Design review: a nanobody against a putative quinol monooxygenase

The target is a putative quinol monooxygenase from Alphaproteobacteria.

Target sequence: MSAIVHVVAVLETKPGTRDAVLAAFADNLPAVLAEKGCLKYVPTVDTETSAAPYGPDTIVVIEEWETQGDLDAHAVAPHMAKFSQRIGDHIIGRRIHVMTQA

Starting nanobody, numbered sequentially along the chain: QVQLVESGGGLVQAGGSLRLSCAASGITSSIYTAGWYRQAPGKERELVAGIVLSSGATYYADSVKGRFTISRDNAKNTVYLQMNSLKPEDTAVYYCAAGELLFFAPDYWGQGTQVTVSS

Backbone model:
Amino acid sequence: MSAIVHVVAVLETKPGTRDAVLAAFADNLPAVLAEKGCLKYVPTVDTETSAAPYGPDTIVVIEEWETQGDLDAHAVAPHMAKFSQRIGDHIIGRRIHVMTQA
Amino acid sequence: QVQLVESGGGLVQAGGSLRLSCAASGITSSIYTAGWYRQAPGKERELVAGIVLSSGATYYADSVKGRFTISRDNAKNTVYLQMNSLKPEDTAVYYCAAGELLFFAPDYWGQGTQVTVSS
């Protein structure tokens, strides 16, 4: 039995484009949630009262996958190609952190 | 830094086959995904095929499914695209692409190799 794979994906958007990227996430979300092994896939932004905010142009995606193989399949899933094309011009930075339970 | 070098392009008659190779060099980066894009004259660059190097999970564009096969040889840092049953519509510059992140956001690009399919 493999350990659950946790992902923190920090995306930096061009100023003024974050809402468009969030809309793209919303449109793609049903396909991602239907993927084998997808336990969690949640695009997030700062709360209004965050003491340590990421900022107005950042999206943090919090993910959980049953196995590394399920995450690998996600990395090449066809709906992710269309999603990536839609948001590509808006993204100026990406940091993807793949984690396991300590 | 990572450099990608394509080879194997050329002229082939419709129905024929070609095998493209993409060799990666550089020792300072970890590459997670690799694959192929193509661009025909007057068209946007499009995804063709991709692979997760560690697991072998693959992606194929609908237009090439069943005709093209992507594979890798991790010991040689090389990714291959076997192209069978080639059509004139496959004529394009083929670019190797690789990423440290998800396949669909490549960090590195090759210079391209021309594939021309004559009828």

All structures and binding effects described here come from computation, not from measurement.

The first step changes the binder by Tyr32→Ile/Ser55→His, and the model suggests much looser binding than for the starting design. In that design, Tyr32 in CDR1 and Ser55 in CDR2 both hydrogen-bond to target Asp72, and the tyrosine also lies against target Ala75. The variant has no reliable pose. Removing both hydroxyl groups from around the carboxylate is a plausible cause, and the starting design stays.

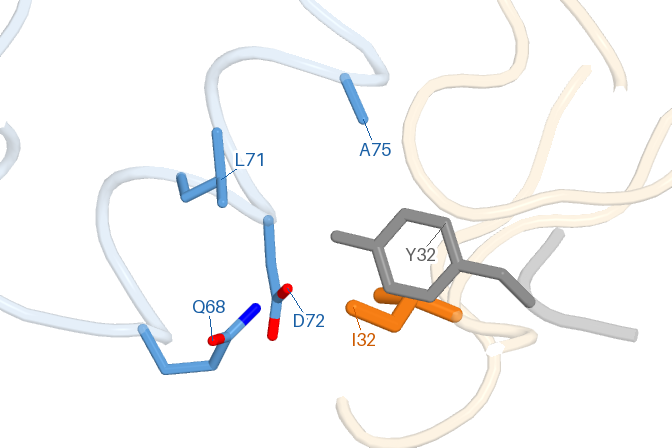
Tyr32→Ile near target Gln68, Leu71, Asp72 and Ala75, with the old side chain gray, the new one orange and target residues blue. Only one of the repeated predictions is pictured each time, with dashes for its possible hydrogen bonds; the text follows the consensus of the predictions, so the two can differ.

With Ser55→Asp/Tyr59→Phe/Phe104→Glu in place, predicted binding is weaker than for the starting design, and the changes are dropped. No dependable pose emerges, but chemistry suggests two problems. Binder Asp55 would bring a negative charge next to target Asp72, and Glu104 would put another where a CDR3 phenyl ring covers the largely nonpolar stretch from target Ala75 to Ser84. Binder position 59, beside target Val76, Pro78 and Ala81, loses only a hydroxyl.

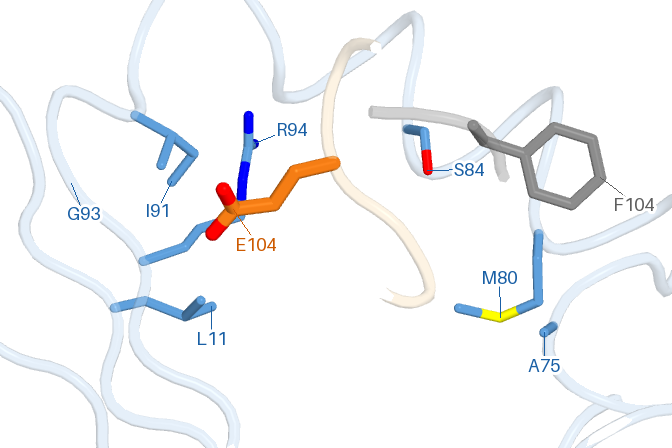
Phe104→Glu laid onto the earlier design's pose, near target Ala75, Met80, Ser84 and Arg94.

The variant Ser55→Lys/Ala57→Arg shows a loss of predicted affinity and is set aside. Both original CDR2 residues are small and sit against target Asp72. Positive charges might seem natural partners for it, yet the model cannot place this binder with confidence. The long side chains may simply not fit so close to the helix.

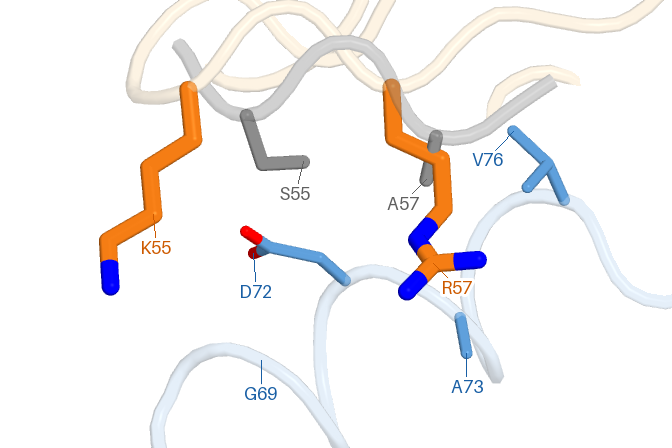
Ser55→Lys/Ala57→Arg near target Gly69, Asp72, Ala73 and Val76.

Taken together, Val52→Leu/Thr58→Ala appear to disfavor binding in the model, so the starting design stands. In CDR2, Val52 rests on target Asp72, while Thr58 only grazes target Val76. The variant's pose is uncertain, leaving no contacts to explain the result.

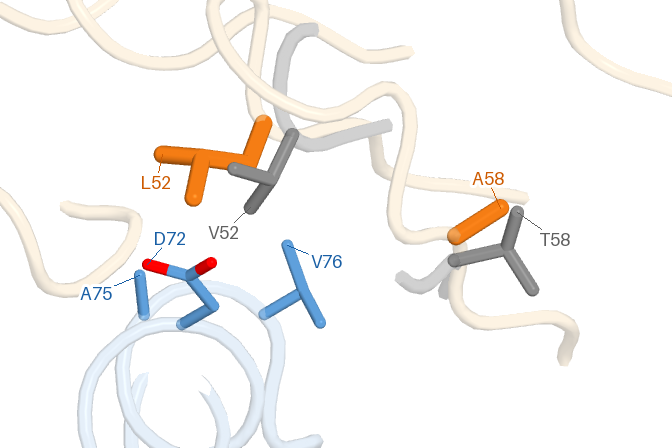
Val52→Leu/Thr58→Ala near target Asp72, Ala75 and Val76.

The complex bearing Thr58→Ala/Ala105→Ile is predicted to be tighter than the starting one, and this variant becomes the best design so far. Binder position 58 remains at the fringe of target Val76. In CDR3, Ile105 keeps the alanine's contact with target Arg94 and adds a hydrogen bond to it through the backbone. That points toward position 105, although the two changes are not tested separately.

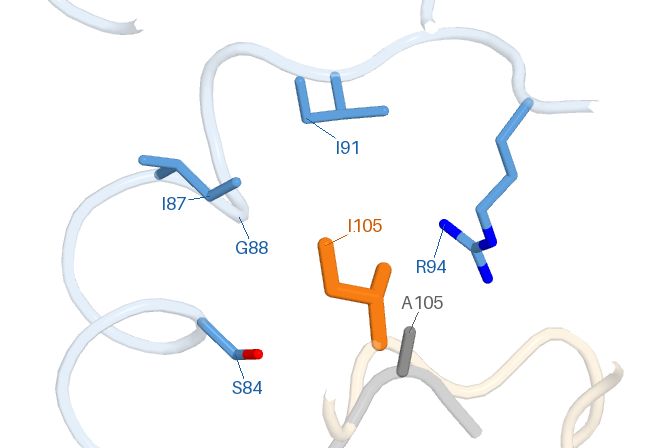
Ala105→Ile near target Ser84, Ile87, Gly88, Ile91 and Arg94.

The modeled complex suggests that Ile105→Tyr leaves binding about where it is for the best design so far. The tyrosine preserves the packing and backbone hydrogen bond with target Arg94 and also reaches target Ile91. The site evidently has room for a ring, but the added contact brings no clear benefit, and the isoleucine stays.

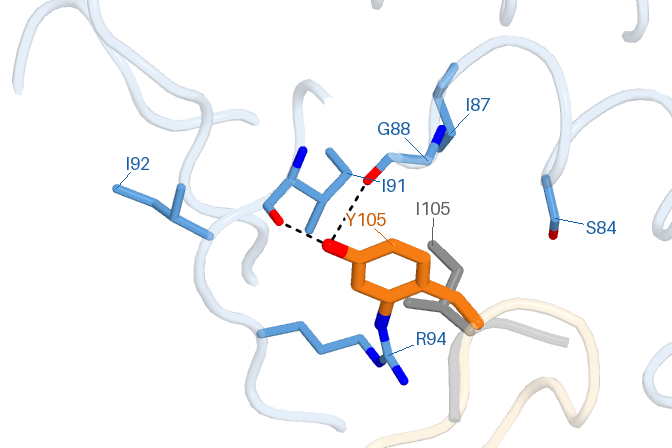
Ile105→Tyr near target Ser84, Ile87, Ile91 and Arg94.

With Ile105→Leu in place, predicted binding is stronger, and the leucine is carried forward. Its side chain leans on target Ser84 instead of Arg94, while the backbone hydrogen bond to Arg94 survives. Nearby, binder Phe103 forms a new backbone-to-backbone hydrogen bond with target Ala75. Since leucine and isoleucine are the same size, the different branching may let CDR3 settle better against the helix in this pose.

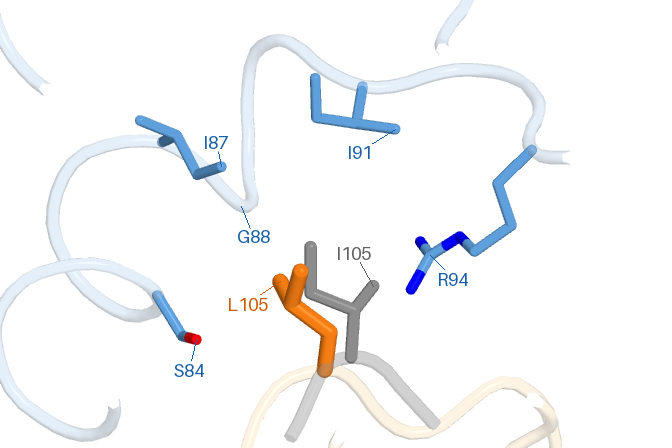
Ile105→Leu near target Ser84, Ile87, Gly88, Ile91 and Arg94.

Val52→Leu, now as a single change, lowers predicted affinity relative to the best design so far and is not kept. The longer side chain extends from target Asp72 to Ala75 and Val76, and the pose shifts. Binder Leu101, Leu102 and Phe103 pick up target Arg94, Leu71 and Met80, respectively, but binder Tyr32 stops packing on Asp72 and Ala75, and binder Ala57 leaves Asp72. With this CDR3, the new contacts apparently fail to repay the displaced ones.

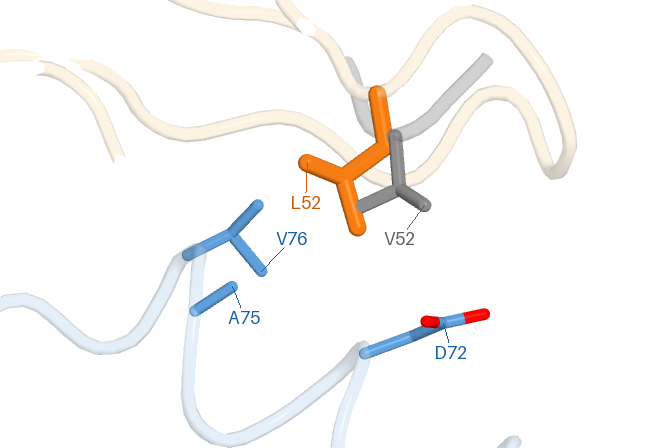
Val52→Leu near target Asp72, Ala75 and Val76.

As a group, Tyr32→Met/Leu101→Lys/Phe103→Leu appear to disfavor predicted binding strongly and are discarded. No reliable pose is found. Methionine cannot reproduce the tyrosine's hydrogen bond to target Asp72, and lysine brings a charge where binder Leu101 meets nonpolar target Ile96. Either could be costly, as could the change at binder position 103, whose backbone bonds to target Ala75.

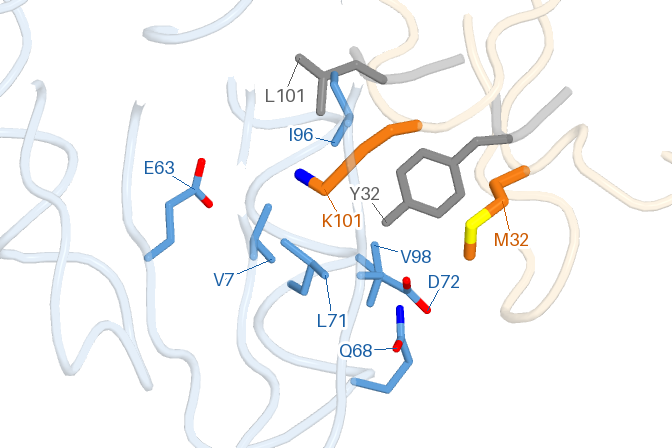
Tyr32→Met/Leu101→Lys near target Glu63, Asp72, Ile96 and Val98.

The complex with Phe104→Gln is likely looser than that of the best design so far, according to the model, so the phenylalanine stays. Its ring covers target Val76, Ala77, Met80 and Ala81. Glutamine retains only Ala81 from that set and hydrogen-bonds to the backbone of target Ala75. Binder Leu105 gains contact with target Arg94, while binder Ala57 loses target Asp72. A polar bond seems poor compensation for broad nonpolar cover here.

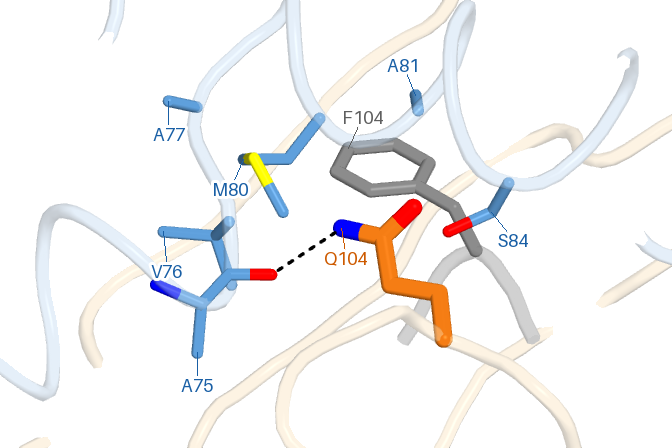
Phe104→Gln near target Ala75, Val76, Ala77, Met80 and Ala81.

Modeling suggests that Phe103→Leu/Leu105→Ile loosens binding, and neither change is adopted. Binder Leu103 keeps the backbone bond to target Ala75 and touches Val76. Binder Ile105 lies against target Ser84 and Arg94 but lacks the backbone bond to the latter. In CDR2, Ala57 and Tyr59 lose their packing on target Asp72 and Val76, respectively. The result agrees with the earlier preference for leucine at 105 in this pose.

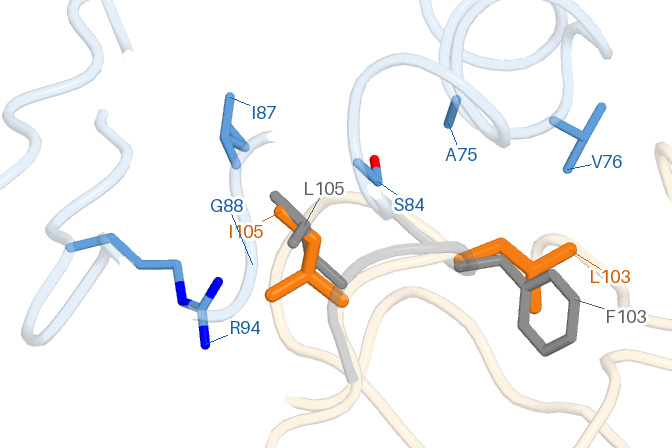
Phe103→Leu/Leu105→Ile near target Ala75, Val76, Ser84 and Arg94.

With Ile31→Thr/Val52→Ile/Ala58→Thr in place, predicted binding is far weaker, and the best design so far is unchanged. Of the original binder residues, only Val52 has a firm contact, with target Asp72; Ile31 has no steady partner and Ala58 just brushes target Val76. Extra bulk at 52 may disturb the fit, but without a trustworthy pose the size of the drop is unexplained.

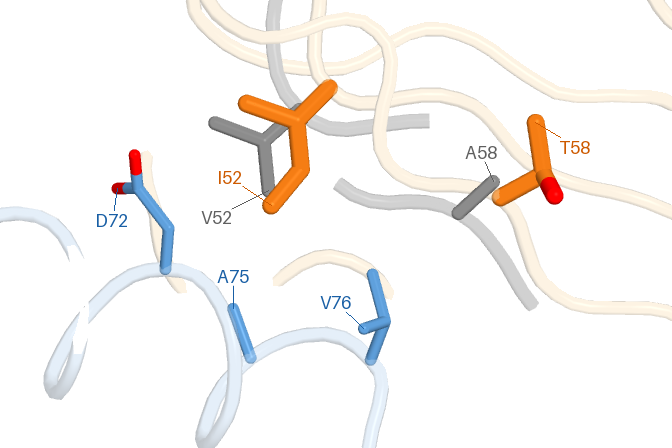
Val52→Ile/Ala58→Thr near target Asp72, Ala75 and Val76.

The variant Leu102→Tyr/Phe103→Leu loses predicted affinity and is not carried forward. Binder Leu102 sits on target Ala75 and Met80, whereas the tyrosine lies against His74 and Met80 and hydrogen-bonds to target Glu63. Binder Leu103, meanwhile, loses the backbone bond to target Ala75 and hardly reaches the helix. Accommodating the ring in this orientation may cost the neighboring residue its hold.

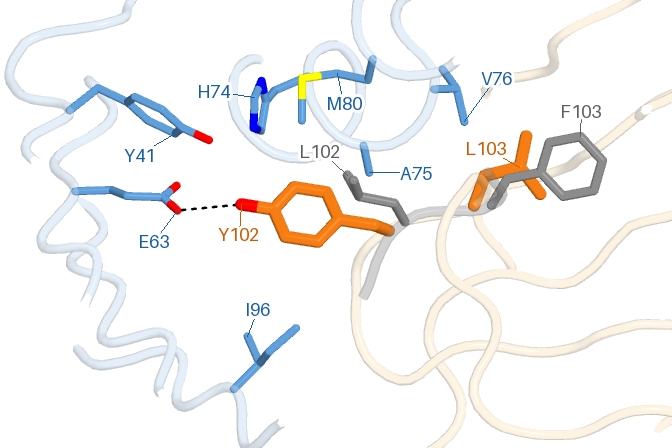
Leu102→Tyr/Phe103→Leu near target Glu63, His74, Ala75 and Met80.

In combination, Tyr32→Arg/Ser54→Ala appear unfavorable for modeled binding and are dropped. Binder Arg32 forms no salt bridge with target Asp72, nor any steady contact, and Ala54 loses the serine's faint touch on Asp72. Binder Leu101 and Leu105 gain packing, but the bond from binder Phe103 to target Ala75 disappears, along with some packing by binder Ala57 and Phe104. Charge alone does not seem to replace the tyrosine's fit.

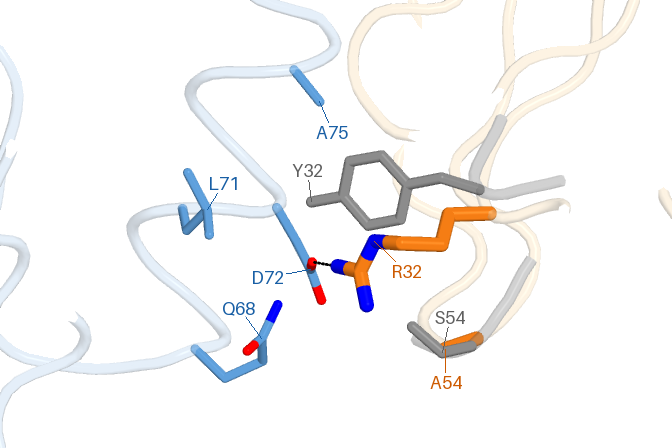
Tyr32→Arg/Ser54→Ala near target Gln68, Leu71, Asp72 and Ala75.

The complex bearing Ser55→Asn/Leu101→Ile/Leu102→Phe is predicted to be looser, so the best design so far holds. Locally, little is lost: binder Asn55 still hydrogen-bonds to target Asp72, Ile101 still meets target Ile96, and Phe102 adds target His74 to Ala75 and Met80. The cost probably lies nearby, where binder Ala57 leaves target Asp72, Phe103 loses its bond to target Ala75 and Phe104 leaves target Ala77.

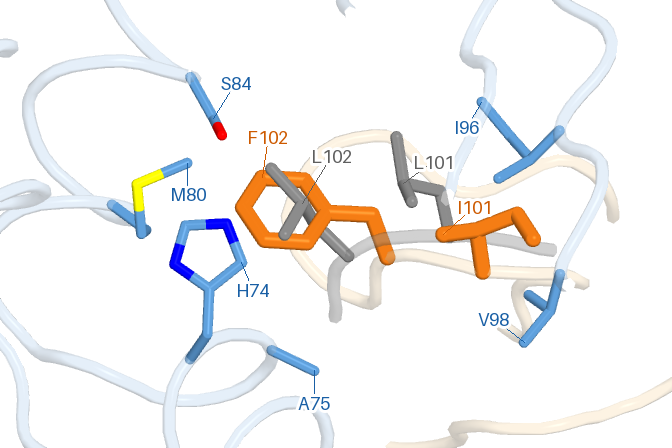
Leu101→Ile/Leu102→Phe near target His74, Ala75, Met80 and Ile96.

The modeled complex suggests that Val52→Leu/Leu101→Gly/Leu105→Ile tightens binding, making this the best design so far. The pose shifts. Binder Leu52 spans target Asp72, Ala75 and Val76, Gly101 scarcely meets the target, and Ile105 nestles among target Ser84, Ile87, Gly88, Ile91 and Arg94, keeping the backbone bond to Arg94. Binder Ala57, Leu102 and Phe103 gain target Val76, Ile96 and Met80, respectively, while binder Tyr32 lets go of Asp72 and Ala75.

Leu52 and Ile105 each fare worse than the residues they replace when compared singly in earlier designs. Glycine, small and flexible, may let CDR3 adopt a fit that suits them both, although its effect is never isolated.

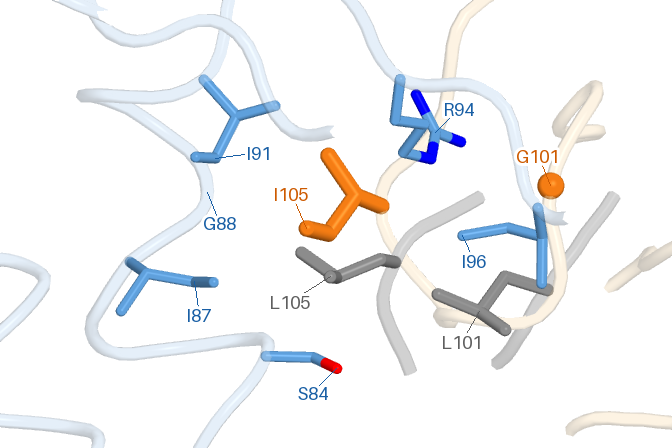
Leu101→Gly/Leu105→Ile near target Ser84, Ile87, Gly88, Ile91, Arg94 and Ile96.

With Ile31→Ser/Leu102→Tyr in place, predicted binding is stronger again, and both changes are kept. Binder position 31 has no steady contact before or after. Tyr102 retains the leucine's contacts with target Leu71 and Ile96, adds Ala75 and Val98, and hydrogen-bonds to target Gln68. Binder Glu100 gains a backbone bond to target Arg94, while binder Leu52 slips off target Val76. The shifted pose seems to offer the tyrosine a nonpolar bed with a polar rim, unlike its earlier position by target Glu63.

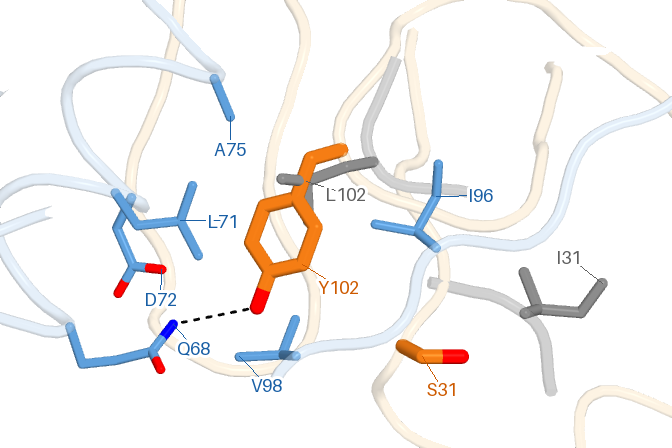
Ile31→Ser/Leu102→Tyr near target Gln68, Leu71, Ala75, Ile96 and Val98.

The variant Phe103→Pro/Ile105→Leu shows a large loss of predicted affinity and is rejected. Binder Phe103 lies against target Met80, Phe83 and Ile96, whereas proline makes only glancing contacts and restricts the backbone. Leu105 keeps the isoleucine's partners except target Gly88. Binder Leu52 regains target Val76, but binder Tyr102 loses target Gln68 and Val98. The missing ring and a distorted loop are the likeliest causes, though the changes are not separated.

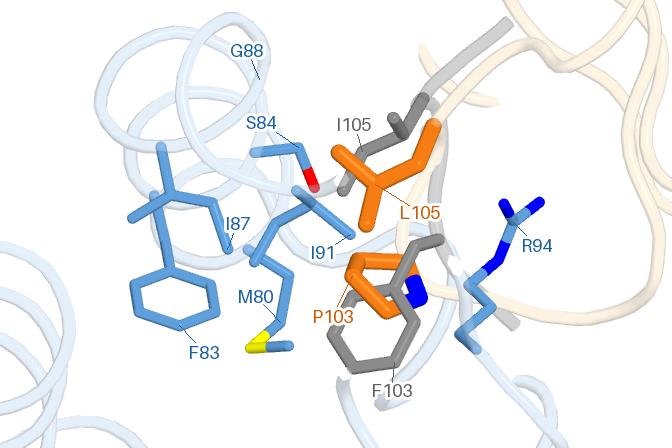
Phe103→Pro/Ile105→Leu near target Met80, Phe83, Ser84, Ile91 and Arg94.

The best design overall carries Ile31→Ser/Val52→Leu/Thr58→Ala/Leu101→Gly/Leu102→Tyr/Ala105→Ile. It has a confidently modeled interface and is predicted to bind far better than the starting nanobody.

Final sequence: QVQLVESGGGLVQAGGSLRLSCAASGITSSSYTAGWYRQAPGKERELVAGILLSSGAAYYADSVKGRFTISRDNAKNTVYLQMNSLKPEDTAVYYCAAGEGYFFIPDYWGQGTQVTVSS

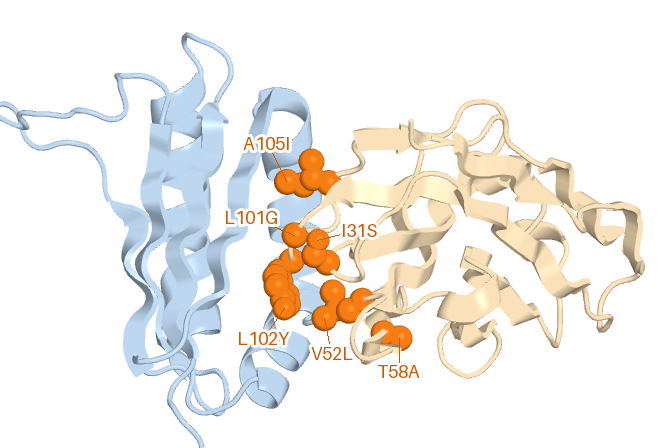
The whole final complex, with the target pale blue, the binder pale orange and side chains that differ from the start as orange spheres.

For this target, the predictions favor a CDR3 that lays nonpolar side chains across the helical face and the adjoining strand. They favor binder Tyr102 over target Leu71, Ala75, Ile96 and Val98, with its hydroxyl reaching Gln68; binder Phe103 against target Met80, Phe83 and Ile96; and a branched aliphatic residue at binder 105, isoleucine in the final pose, between target Ser84 and Arg94. Glycine at binder 101 accompanies this arrangement. Target Arg94 is the polar anchor, with backbone hydrogen bonds from binder Glu100 and Ile105 and a salt bridge with binder Asp107.

In CDR2, the predictions favor a small hydrogen-bonding serine at 55 for target Asp72, a small Ala57 against target Val76, and Tyr59 over target Val76, Pro78 and Ala81. Leucine at binder 52, on target Asp72 and Ala75, is favored only alongside the altered CDR3.

The predictions argue against a polar residue at binder 104, and variants with charged residues around target Asp72, or without the ring at binder 103, all fare worse, though always with other changes present. The same holds for replacing binder Tyr32 while it still contacts the target. Because the preferences at binder 52, 102 and 105 appear to depend on the pose, they are best judged together with their neighbors.